# Replacements in a minibinder against alpha-galactosidase

The target is alpha-galactosidase from Mesangiospermae.

Target sequence: MTKETVEILTNKEVIAVNQDPLGVQAKKVRMEGDLEIWAGPLSGYRTAVVLLNRAKMGEPTTIIANWDDLAIPPNMLMEARDLWKHETLKEPIQDKLNVNVGPHSCRMFILTPILPVA

Starting binder sequence: DDDEEEFRRFARKANRKFVDKLLDVIDGDDDEDDIEEKLEDALEDFLKKVKKKASSSQRSEVAEELEDLLDDEDDPFEPILALLFLISR

In silico complex, binder last:
């Protein structure tokens, strides 16, 4: 078993997405060639996203997930958590998630709304 | 569609058992060699079940995607595992 496989199977952040109480399964929301976007809602108005590059070889490719593709209201400001790296992007994102994904690979994110202060 | 819902229902049930096993292994006191062996056994059982159901789920888009990803690998890889965690909860 590879180290990457062990890391995913023991990744408690990924497991927590799987155990999320909302219980809504993800679906493929966009496909273009070898590039796919899978997404589904989580509790707390969060969104889980997998950006998949099915190409077997080649250079990393940019995959763009628009808020419309992800069923996120337009102009919503989101915090992006990278579940592979266990890192939060330092700047909030708006309108789209833009990620480089290597061949035969994917990236997995949780998007969390940043609510305005009342 | 009925075939899509049937596959997703199967995958949810199989995934629940799989994740229960993962959590048991993670929270246990086994050493690293025993942990890896238990994870490999649990994963192998889960993937075998999913692959068998996917091959008989002719009209499920998600089953077709998973089967395609599984056909080219002897070992599971990040995309197939990520999708399994998202589509089978």
């Amino acid at each position: 078993m590879t180290k990457e496989t062990v890391e995913i199977l023991t990744n408690k952040e990924v497991i927590a997405v799987n155990q999320d109480p909302l219980g809504v399964q993800a679906k493929k929301v966009r496909m273009e060639g070898d590039l796919e976007i899978w997404a589904g809602p989580l509790s707390g108005y969060r969104t889980a996203v997998v950006l998949l590059n099915r190409a077997k070889m080649g250079e990393p490719t940019t995959i763009i997930a628009n808020w419309d593709d992800l069923a996120i209201p337009p102009n919503m400001l989101m915090e992006a958590r990278d579940l592979w790296k266990h890192e939060t992007l330092k700047e909030p994102i708006q309108d789209k998630l833009n990620v480089n994904v290597g061949p035969h690979s994917c990236r997995m994110f949780i998007l969390t709304p940043i609510l305005p202060v009342a | 569609d009925d075939d899509e819902e049937e596959f997703r229902r199967f995958a949810r049930k199989a995934n629940r058992k799989f994740v229960d096993k993962l959590l048991d292994v993670i929270d246990g006191d086994d050493d690293e060699d025993d942990i890896e062996e238990k994870l490999e056994d649990a994963l192998e059982d889960f993937l075998k079940k999913v692959k068998k159901k996917a091959s008989s789920s002719q009209r499920s888009e998600v089953a077709e995607e998973l089967e395609d990803l599984l056909d080219d690998e002897d070992d599971p890889f990040e995309p197939i595992l990520a999708l399994l965690f998202l589509i089978s909860r």

All structures and binding effects described here come from prediction, and none has been measured.

1. The first candidate changes the binder's V to L at position 50 and D to M at position 75. The calculation favors it over the starting design, so it becomes the reference. Loop residue D75 only grazes the target's T2, whereas methionine lies against the target's H104. Neither residue at position 50 makes steady contact, but the replacements' separate effects are unknown.

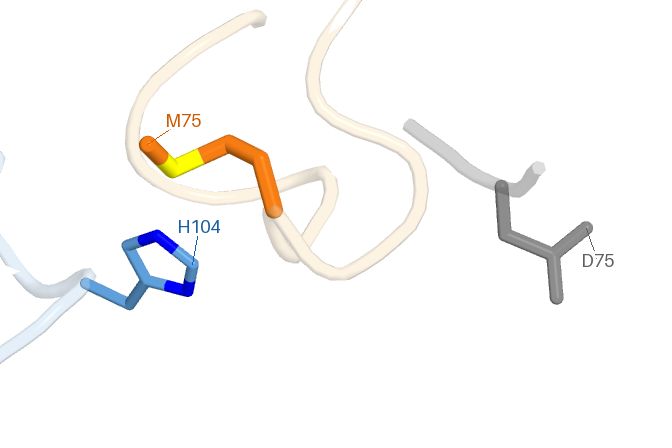
D to M at position 75 beside target H104, old binder overlaid on the new pose, with the old side chain gray, the new orange and target residues blue. Throughout, dashed lines are the polar contacts of just the one model drawn; some don't hold up in repeat predictions, and the text doesn't count them.

2. With R to P at position 12 and E to D at position 36, predicted affinity falls. The arginine's hydrogen bond to the target's G23 backbone gives way to a backbone bond with Q19, and the shorter acid loses the target's M1. Proline may also strain helix 1.

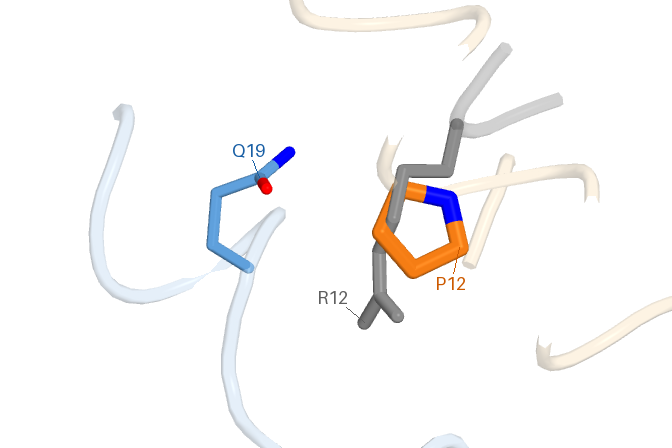
R to P at position 12 with target Q19, old binder overlaid on the new pose.

3. Combining E to D at position 78 with L to P at position 86 scores below the reference. Both lie in helix 4. Aspartate gives up the target's I8, and the pose shifts. L86 makes a backbone hydrogen bond with the target's A26 and nestles among A26, A48, V50 and M108; proline keeps none of this, a plausible source of the loss.

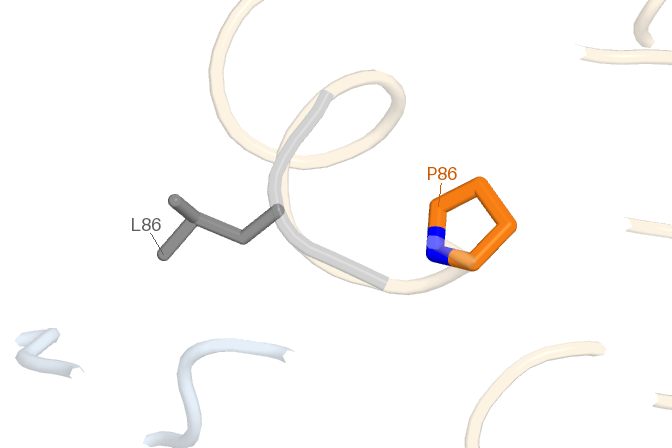
L to P at position 86, old binder overlaid on the new pose, with no target residue near enough to draw.

4. L to N at position 39 is disfavored by the calculation. This helix 2 side chain moves from the target's M1 to L9. Both are nonpolar partners, which probably suit leucine better than an amide that is costly to strip of water.

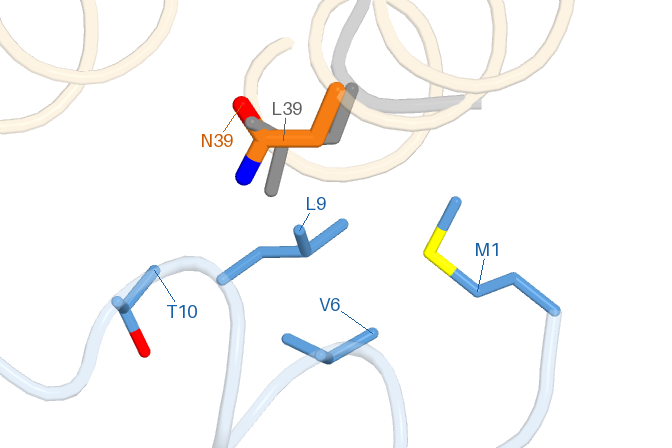
L to N at position 39 among target M1, V6, L9 and T10.

5. Predicted affinity falls sharply with F to P at position 18 and L to A at position 84. The ring's contact with the target's L9 disappears, while position 84 only brushes the target's N18 either way. Proline distorting helix 1 is a likely cause, though neither replacement is tested alone.

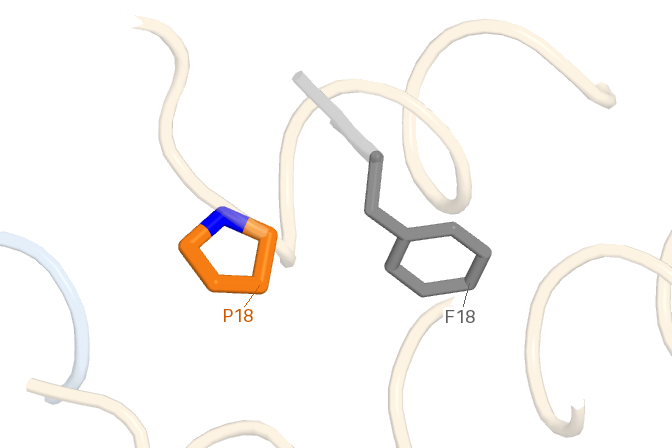
F to P at position 18, old binder overlaid on the new pose, with no target residue near enough to draw.

6. D to L at position 74 scores about level with the reference and is not kept. Both loop side chains merely skim the target's H104, so the added hydrophobic surface seems to find little to cover.

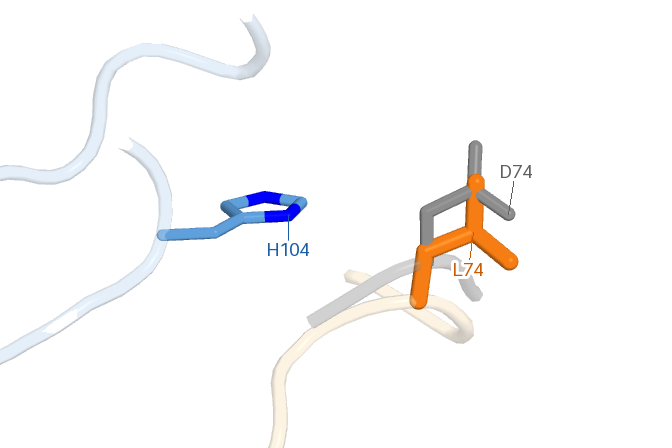
D to L at position 74 near target H104.

7. The calculation disfavors M to D at position 75 together with P to E at position 79. The restored aspartate lets go of the target's H104. P79, early in helix 4, fits against the target's L52, S105 and C106; glutamate keeps L52 and reaches H104 but loses the others. Both replacements put charge where nonpolar contact may serve better.

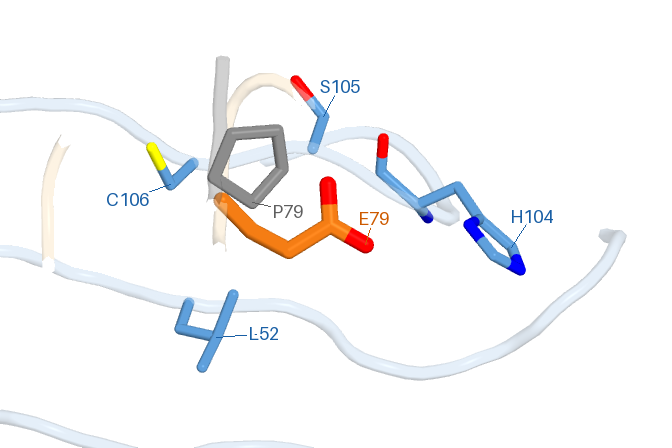
P to E at position 79 with target L52, H104, S105 and C106.

8. For F to L at position 77, predicted affinity rises, and this candidate becomes the reference. Phenylalanine rests on the target's T5, whereas leucine engages I8 and L9. The smaller, branched side chain apparently fits this aliphatic face of the target helix better.

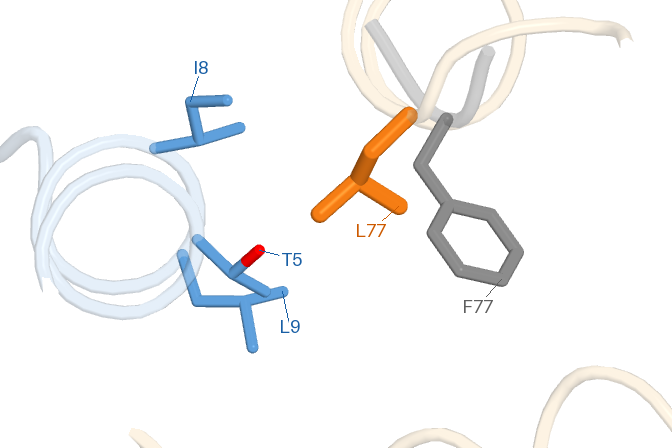
F to L at position 77 beside target T5, I8 and L9.

9. E to M at position 78 scores below the reference. Glutamate lies against the target's I8 and W84, but methionine retains only W84, and the binder's L77 also loses I8. Weaker coverage of I8 may explain why greater hydrophobicity does not help.

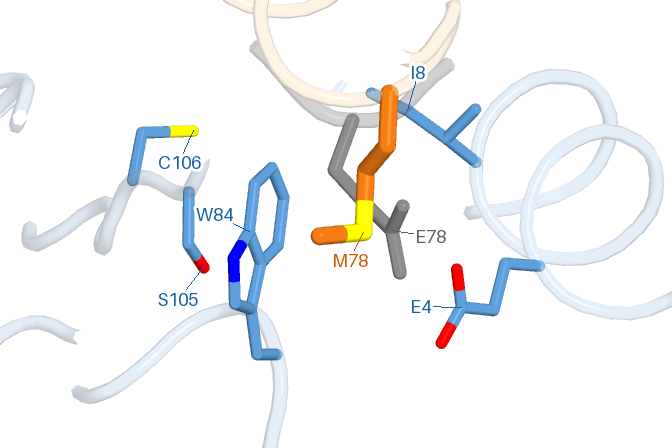
E to M at position 78 with target E4, I8 and W84.

10. The pair V to T at position 62 and L to I at position 81 is favored by the calculation and carried forward. In helix 3, threonine's hydroxyl can supply what valine cannot, and a hydrogen bond to the target's Q25 appears. Isoleucine keeps leucine's contacts with the target's I8 and L9 and adds W84. Either or both could be responsible.

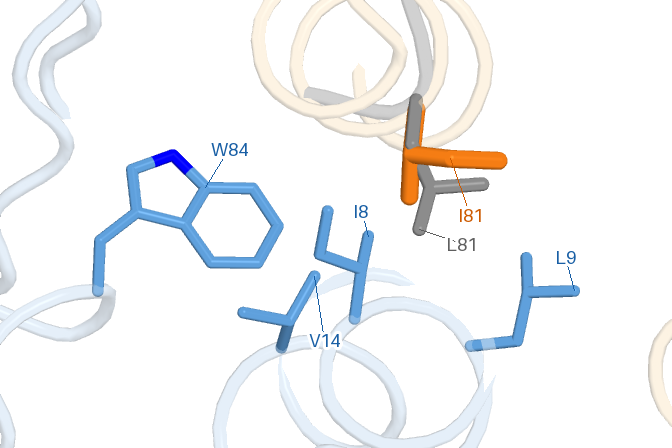
L to I at position 81 among target I8, L9, V14 and W84.

11. With N to T at position 15 and F to T at position 85, the candidate scores below the reference. Position 15 loses its hydrogen bond to the target's N18. T85 preserves the backbone bond to N18 and contact with the target's V14, but no longer reaches I15 as the ring does.

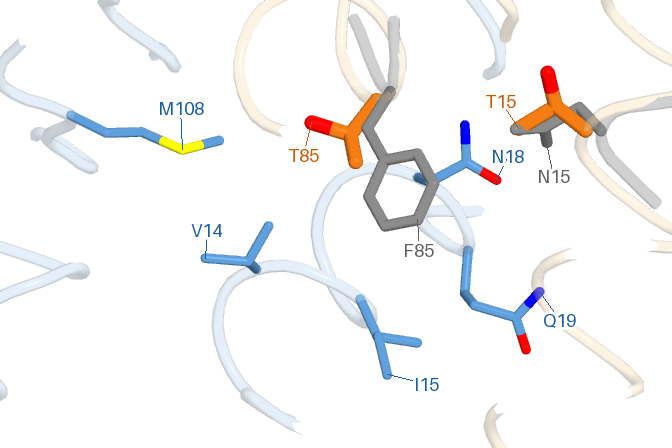
F to T at position 85 and N to T at position 15, with target V14, I15 and N18.

12. On its own, F to V at position 85 makes predicted affinity fall steeply. Valine touches the target's V14, V17 and N18, but loses I15 and the backbone bond to N18. Since both smaller residues miss I15, the ring's reach probably matters, and threonine's retained bond may explain its milder result.

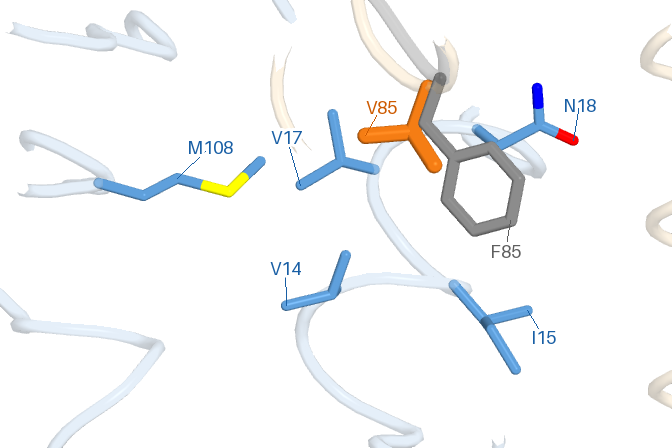
F to V at position 85 with target V14, I15, V17 and N18.

13. S to V at position 88 scores above the reference and takes its place. Serine has no steady target contact, while valine's backbone hydrogen-bonds to the target's N18, and the binder's L86 gains the target's W38 and A48. The benefit may come from better seating of the binder's C-terminal end.

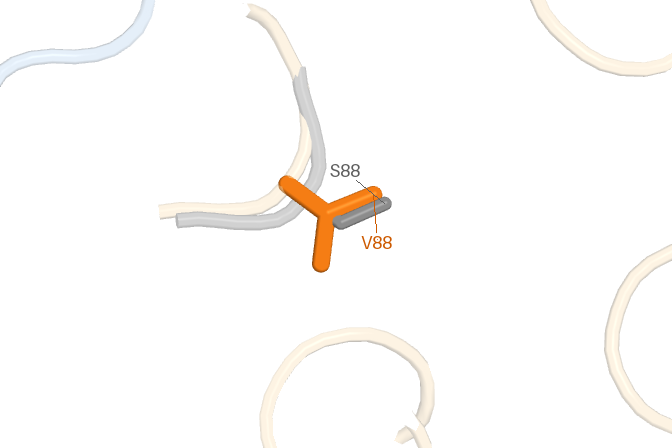
S to V at position 88, with no target residue near enough to draw.

14. A to S at position 82 with L to M at position 86 leaves predicted affinity essentially unchanged, and the reference stands. Serine keeps the target's V50 and adds a hydrogen bond to W84. Methionine preserves the backbone bond to the target's A26, trading W38 for A39, V49 and M108. Contacts lost by the binder's P79 and I81 may offset these additions.

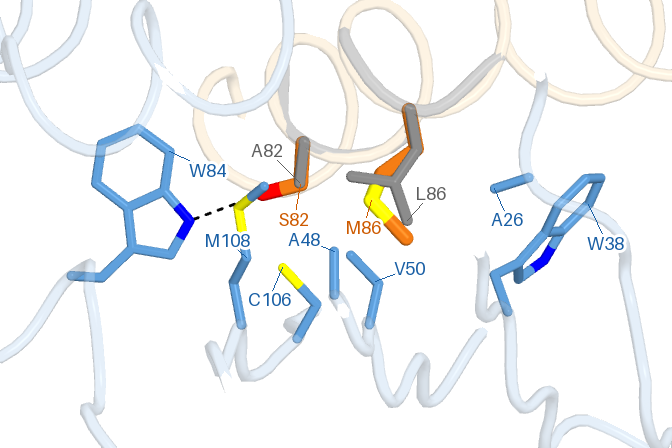
L to M at position 86 and A to S at position 82, with target A26, W38, V50, W84 and M108.

15. Replacing V with N at position 19 and L with F at position 83 is disfavored by the calculation. Asparagine stays against the target's Q19 and gains a hydrogen bond to N18. Phenylalanine keeps the target's W38 but loses V50, and the binder's E65 loses its salt bridge to the target's K28. The larger ring may fit poorly here.

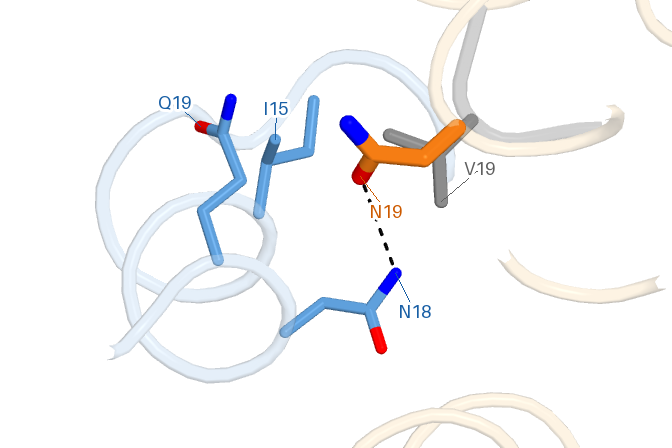
V to N at position 19 with target I15, N18 and Q19.

16. P to T at position 76 makes little difference to predicted affinity and is set aside. Proline leans on the target's H104, while threonine hydrogen-bonds to that residue's backbone, apparently an even exchange in this loop.

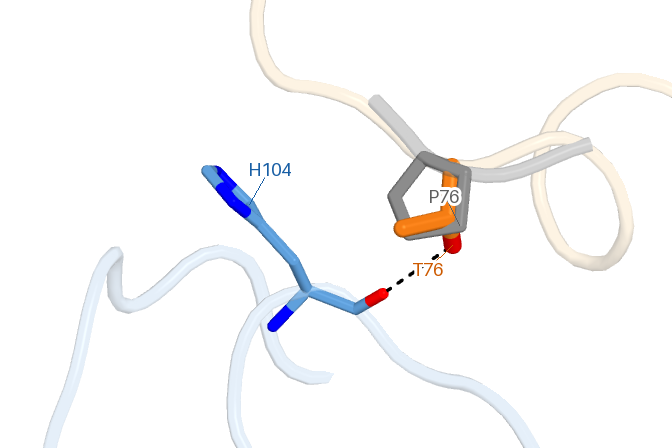
P to T at position 76 beside target H104.

17. F to Y at position 18 scores much like the reference, which stays. Both rings now make only glancing contact with the target's L9. This tolerance fits the idea that the earlier proline hurts through the helix backbone.

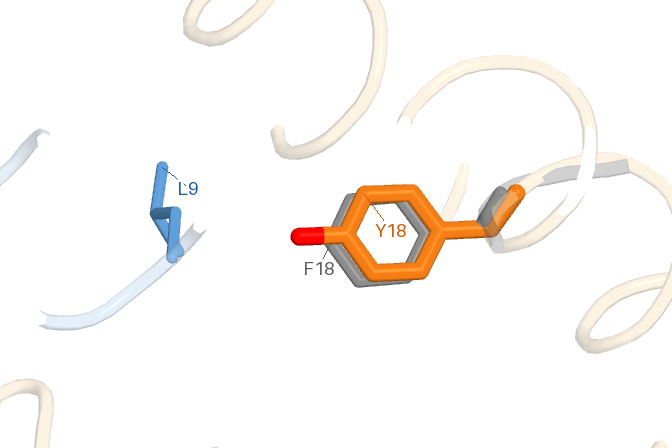
F to Y at position 18 near target L9.

18. D to E at position 72 is neither favored nor disfavored by the calculation and is not adopted. The longer loop acid switches its salt bridge from the target's K56 to R54 and keeps its hydrogen bond to H104, so either basic partner seems adequate.

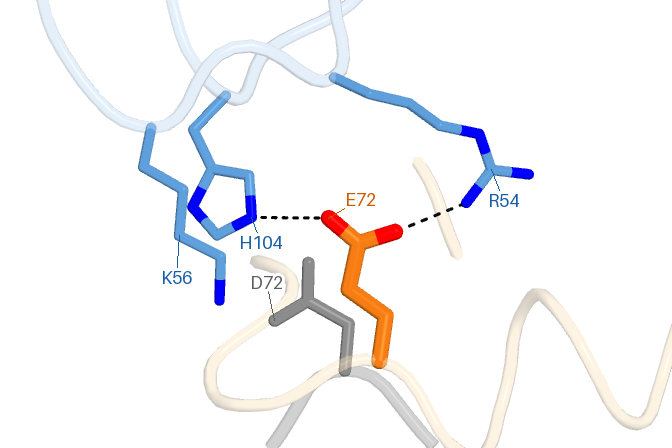
D to E at position 72 with target R54, K56 and H104.

The best design is candidate 13, which scores far above the start and has a confidently predicted interface. It carries L50, T62, M75, L77, I81 and V88.

Final binder sequence: DDDEEEFRRFARKANRKFVDKLLDVIDGDDDEDDIEEKLEDALEDFLKKLKKKASSSQRSETAEELEDLLDDEDMPLEPIIALLFLIVR

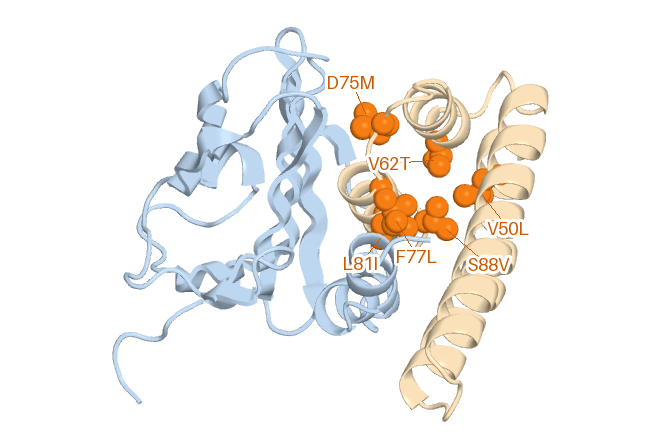
The final complex, with the target pale blue, the binder pale orange and side chains that differ from the start as orange spheres.

The predictions favor an interface carried mainly by the binder's helix 4. They prefer aliphatic side chains at positions 77 and 81 against the target's I8 and L9, with leucine at 39 alongside. Phenylalanine at 85 spans the target's V14, I15 and N18. Leucine at 83 and leucine or methionine at 86 cover the target's sheet around V50. Near the target's H104, designs with methionine at 75 and proline at 79 fare better, although neither is tested alone.

Around this core, the favored design has an acid at 72 for the target's K56 or R54, threonine at 62 for Q25, glutamate at 78 against I8 and W84, and valine at 88, whose backbone bonds to N18. Positions 74 and 76 tolerate the alternatives tried. The calculations argue against shrinking position 85, putting an amide at 39 or methionine at 78, and, less directly, introducing proline within helix 1 or late in helix 4.